Biochemist: The target is an AlpA family phage regulatory protein from Marivivens: MRPTRIIRLKEALYRTGYTRAGWYRAMHRDPLFPQPVKLSERCIGFREADIDALIERLTTQAAEGVRDA

The starting nanobody is: DVQLQASGGGSVQAGGSLRLSCVASQNDIKFVYMGWYRQVPGSQRERVALILGPRIIYAGSVEGRFTISRDNAKNSIYLQMNNLKPEDSAVYYCRALADDDYWGQGTQVTVSS

This is the structural model for those sequences.
Amino acid sequence: MRPTRIIRLKEALYRTGYTRAGWYRAMHRDPLFPQPVKLSERCIGFREADIDALIERLTTQAAEGVRDA
Amino acid sequence: DVQLQASGGGSVQAGGSLRLSCVASQNDIKFVYMGWYRQVPGSQRERVALILGPRIIYAGSVEGRFTISRDNAKNSIYLQMNNLKPEDSAVYYCRALADDDYWGQGTQVTVSS
């Protein structure tokens, strides 16, 4: 299988458009939001595949911008 | 709460240009995505242009004619619409996502042949 690439929070925020605060609020609200992977005792990252899936979901949500009546 | 104010609509002959503006009421908020949508009566809103992080996405029907841009200092987005066609006539709405999903009131664009 292809190796899992881990990206750090700063890159994840850049790719998705989230602020740091908005990222952590979304993680709290949505169990399907990318979850941290511990790289060491005080160092985390995120699986690139999870970031890609989030971007795809946001893009689909933005395409489905129909407002409820 | 954040309010989005869209402006710049109007009437123009086919082949003409218009520039839409959308200004957010809070300039200290950053959005995950911002975009322009349009709607004709009886249809669903359709995405025209979107900025999501570093990505820009256009509807195929407007690619090459419309350009979305962002001014972070003014917390605004714009839609430059060139070579307008009658089928571009619609109410244009801006949208922005942060914690919540925000919509502007819309601005009418009318393109006559």

Structural biologist: All structures and binding outcomes here are computational predictions, not measurements.

Biochemist: Numbering each chain sequentially, round one combines V32I in the binder's CDR1 with R95Q and D99E in CDR3. What happens?

Structural biologist: Computed binding drops sharply. Originally, binder Val32 sits against target Tyr18 and Leu58, Arg95 hydrogen-bonds to the backbone of target Ala62, and Asp99 forms a salt bridge with target Arg25. The variant cannot be placed reliably, and no single edit can be blamed.

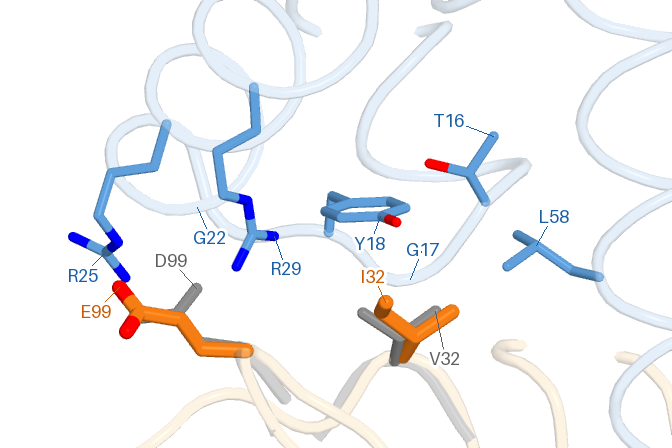
V32I and D99E overlaid on the earlier pose near target Tyr18, Arg25 and Leu58, with old side chains gray, new ones orange and target residues blue. Here and below, any dashes link polar atoms that lie close in one sampled model; the description keeps to bonds found in a majority of the models.

Biochemist: What about Y33N in CDR1?

Structural biologist: It underperforms badly in silico. Binder Tyr33 hydrogen-bonds to target Gln61 and rests against Ala62. Asparagine is polar too, but probably too short to do both jobs, and no convincing complex emerges.

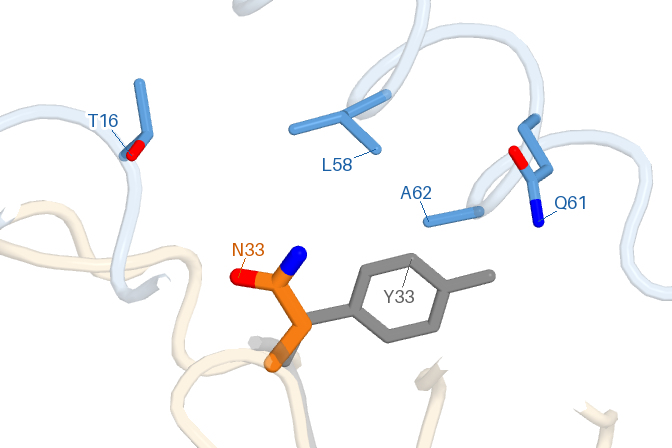
Y33N overlaid on the earlier pose near target Gln61 and Ala62.

Biochemist: And P54Y in CDR2?

Structural biologist: That is predicted to be strongly deleterious. Binder Pro54 nestles against target Tyr14 and Arg15. A bulky aromatic ring may not fit there, though the variant's placement is too uncertain to tell.

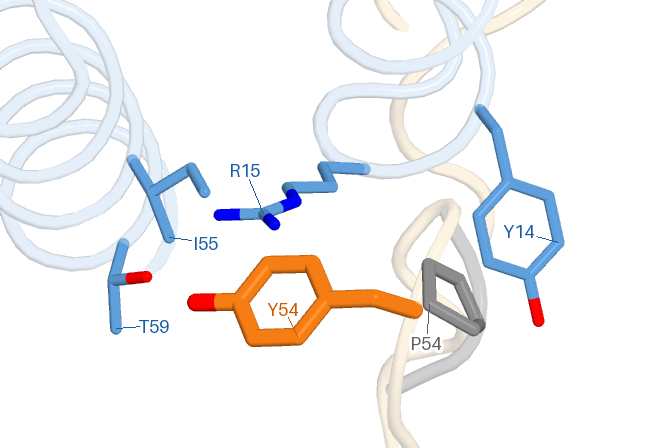
P54Y superimposed on the earlier pose near target Tyr14, Arg15 and Ile55.

Biochemist: How does P54E fare?

Structural biologist: Computed binding goes far down, with no dependable pose. Glutamate may be costly to bury where proline supplies a compact, nonpolar surface, even with target Arg15 nearby.

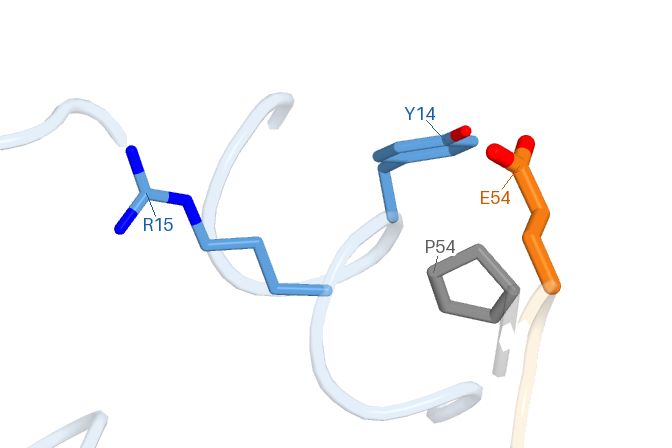
P54E superimposed on the earlier pose beside target Tyr14 and Arg15.

Biochemist: What does F31L do in CDR1?

Structural biologist: It underperforms the start by a wide margin in silico. Binder Phe31 only grazes target Gly17, so direct contact doesn't explain why the modelled complex becomes unreliable. The ring might support the loop's shape.

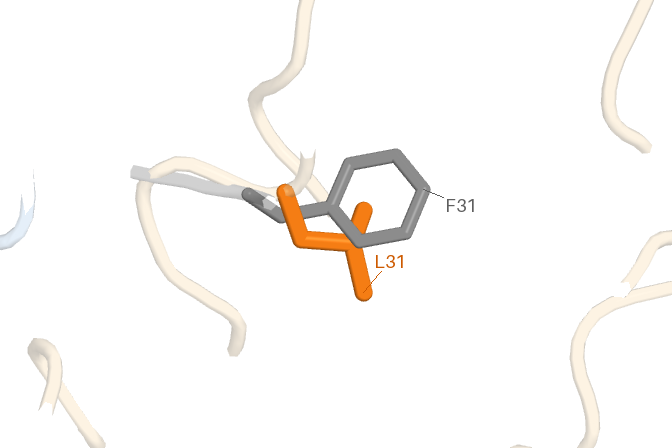
F31L, with no target residue close enough to draw.

Biochemist: Next door, what about K30G?

Structural biologist: Computed binding goes up, making this design the incumbent. Binder Lys30 leans on target Thr19, which glycine hardly reaches. Elsewhere, binder Tyr33 and Leu52 gain packing against target Gln61 and Thr59, respectively, while Tyr37 loses packing against target Ala62 and Arg47 loses its hydrogen bond to target Thr59. Glycine's flexibility may let the binder settle differently.

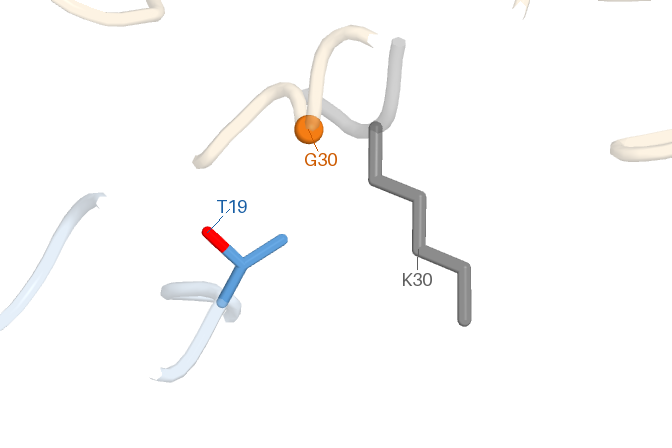
K30G beside target Thr19.

Biochemist: With Gly30 carried forward, what does P54V do?

Structural biologist: It is predicted to be neutral, so the incumbent stays. Valine keeps the contact with target Tyr14 but not Arg15. Binder Arg55 gains a salt bridge to target Glu56, while Tyr33 loses packing against target Gln61. A small nonpolar replacement seems tolerable.

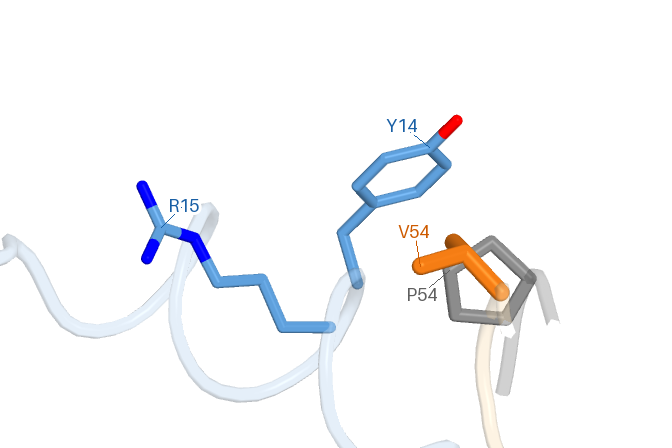
P54V beside target Tyr14 and Arg15.

Biochemist: And L97T in CDR3?

Structural biologist: Computed binding goes down. Binder Leu97 brushes target Leu58 and Gln61, whereas threonine makes no consistent contact, and binder Tyr33 loses its hydrogen bond to Gln61. The shorter, more polar side chain may leave that patch less supported.

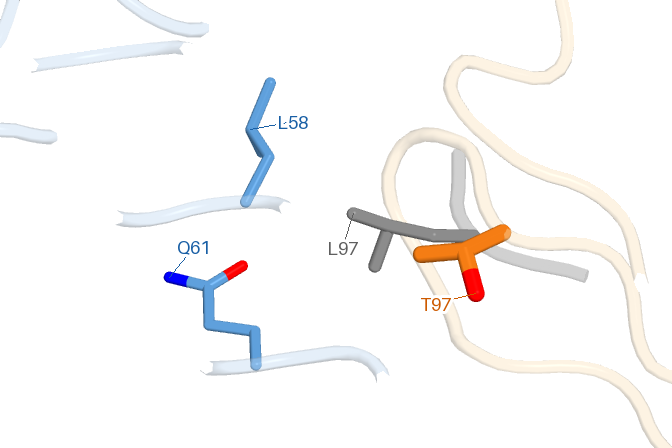
L97T near target Leu58 and Gln61.

Biochemist: How does P54T compare with the incumbent?

Structural biologist: It underperforms in silico. Like valine, threonine retains target Tyr14 but loses Arg15. Binder Tyr33 again loses packing against target Gln61, although Arg47 regains its bond to target Thr59. Since threonine and valine have similar shapes, the hydroxyl is a plausible liability.

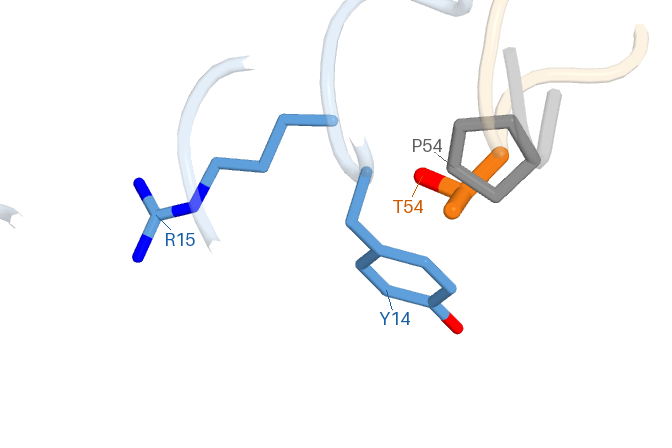
P54T beside target Tyr14 and Arg15.

Biochemist: Round ten combines I29V, P54V and L97Y, one in each CDR. What is the result?

Structural biologist: The combination outperforms the incumbent in silico and replaces it. Binder Tyr97 lies against target Gln61, which leucine only skimmed, and Val54 contacts both target Tyr14 and Arg15. Binder position 29 has no persistent contact before or after. Binder Val32 and Asp99 lose packing against target Leu58 and Arg25, respectively. Tyrosine's broader surface may help, but its effect isn't isolated.

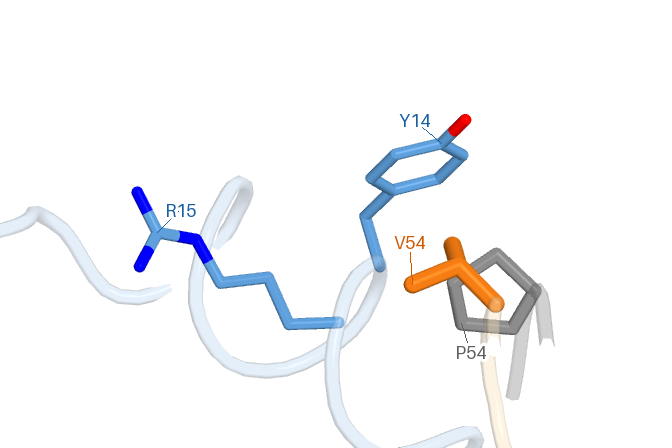
P54V, from the combined edits, beside target Tyr14 and Arg15.

Biochemist: What does Y33N do on this background?

Structural biologist: It is again predicted to be severely deleterious. Here binder Tyr33 hydrogen-bonds to target Gln61 and presses against both Gln61 and Ala62. With asparagine the binder has no trustworthy placement, which again suggests that the ring's reach and surface matter.

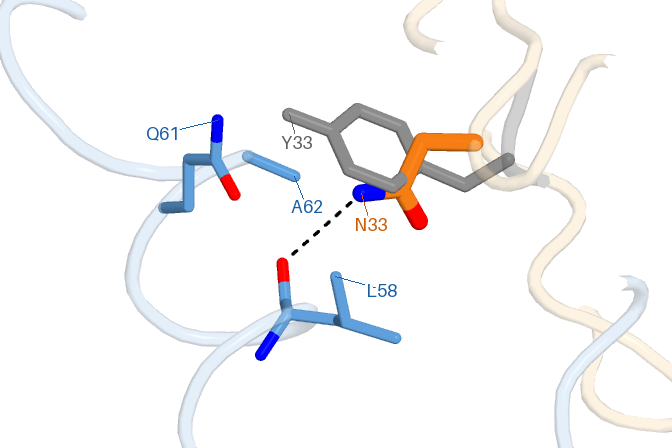
Y33N overlaid on the earlier pose near target Leu58, Gln61 and Ala62.

Biochemist: And R95L in CDR3?

Structural biologist: Computed binding falls steeply. Leucine's side chain cannot replace arginine's hydrogen bond to the backbone of target Ala62, and it finds no lasting contact. Binder Tyr33 also loses packing against target Gln61. This site appears to need a long hydrogen-bond donor.

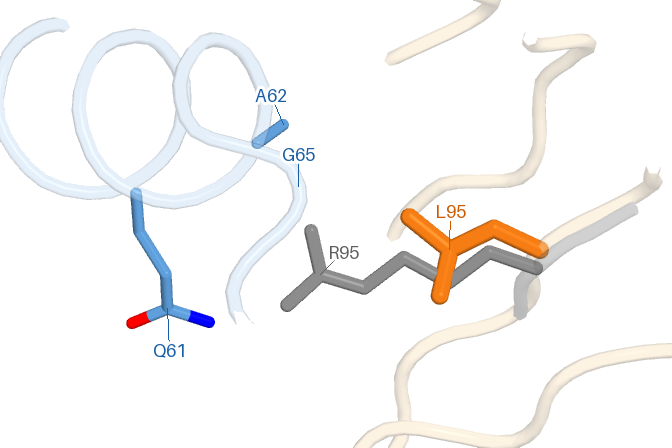
R95L near target Gln61, Ala62 and Gly65.

Biochemist: What about D101I, also in CDR3?

Structural biologist: It is predicted to be beneficial and is carried forward. Binder Asp101 has no stable target contact, and isoleucine only just reaches target Gln61. However, binder Arg95 gains a hydrogen bond to the Gln61 backbone and Tyr97 gains packing against target Leu58, though Tyr33 loses its packing against Gln61. Removing a nearby negative charge may free Arg95 to engage the target differently.

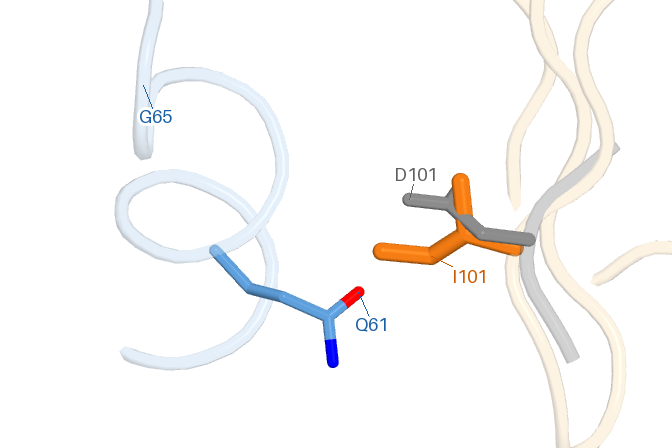
D101I near target Gln61 and Gly65.

Biochemist: Back in CDR1, how does F31T fare?

Structural biologist: Computed binding declines. Both side chains merely graze target Gly17. Binder Val29 gains contacts with target Thr19 and Gly22, and Tyr33 regains packing against target Gln61, but Asp99 loses a salt bridge to target Arg29. As with leucine, losing the ring may alter the loop, and added contacts need not mean improvement.

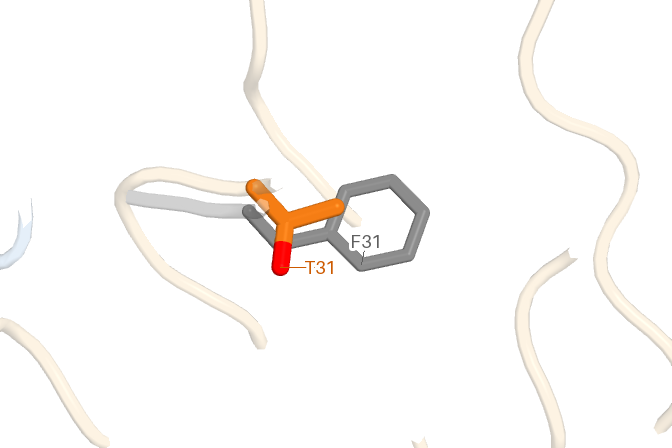
F31T, with no target residue near enough to show.

Biochemist: What does R55K do in CDR2?

Structural biologist: Computed binding is essentially unchanged, so arginine stays. Lysine trades packing against target Ile55 for a salt bridge with Glu56. Binder Trp103 picks up target Val66, while Leu52 loses target Thr59. These exchanges seem to cancel.

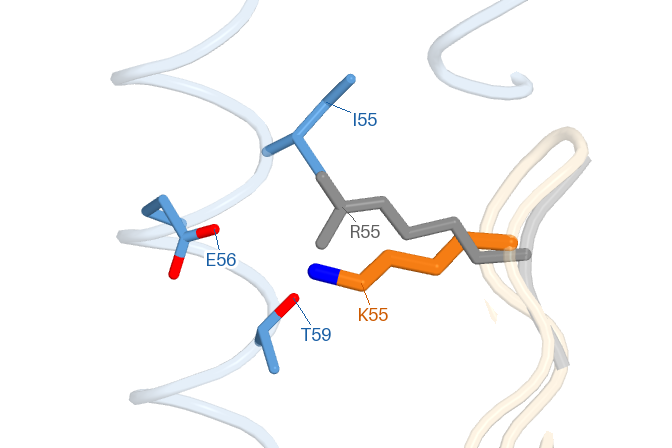
R55K near target Ile55, Glu56 and Thr59.

Biochemist: And L52E in the same loop?

Structural biologist: It underperforms heavily in silico, with no credible docking arrangement. Binder Leu52 rests on target Leu58 and Thr59, so glutamate probably puts a charge against a helical surface suited to nonpolar packing.

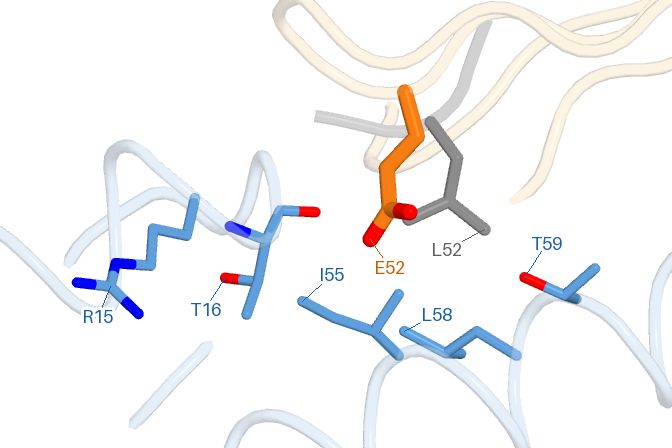
L52E overlaid on the earlier pose near target Ile55, Leu58 and Thr59.

Biochemist: Which design comes out best overall?

Structural biologist: The one carrying I29V, K30G, P54V, L97Y and D101I, which far outperforms the start in silico and has a confidently predicted interface: DVQLQASGGGSVQAGGSLRLSCVASQNDVGFVYMGWYRQVPGSQRERVALILGVRIIYAGSVEGRFTISRDNAKNSIYLQMNNLKPEDSAVYYCRAYADDIYWGQGTQVTVSS

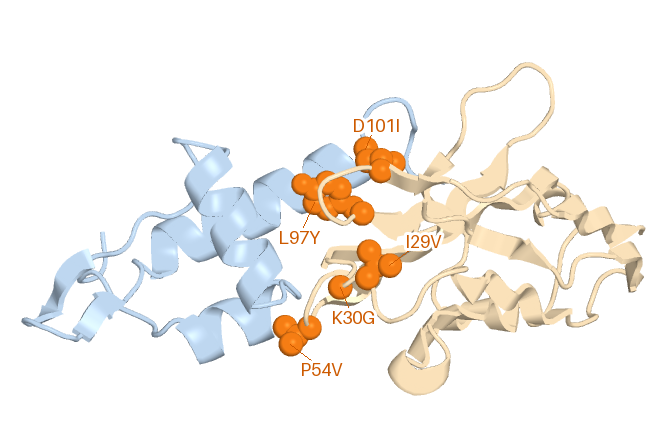
The whole final complex, with the target pale blue, the binder pale orange and side chains that differ from the start as orange spheres.

Biochemist: So what does this target want from a binder?

Structural biologist: The predictions favor close coverage of the target helix bearing Leu58, Thr59, Gln61 and Ala62. On the binder, that means a hydrogen-bonding aromatic at 33, nonpolar leucine at 52 and arginine at 95 to reach the target backbone. Tyr97 fits there too, though it arrives with other edits.

Around that core, binder Val32 meets target Tyr18, and acidic Asp99 pairs with target Arg25 and Arg29. Binder framework residues Arg45 to Arg47 hold the target's tail from Val66 to Ala69, although no edit probes them. The predictions also favor compact, nonpolar proline or valine at binder position 54, glycine over lysine at 30, phenylalanine at 31 and isoleucine over aspartate at 101, while 55 accepts arginine or lysine.

They disfavor glutamate at 52, bulky or polar residues at 54, and the smaller replacements tried at 31, 33, 95 and 97.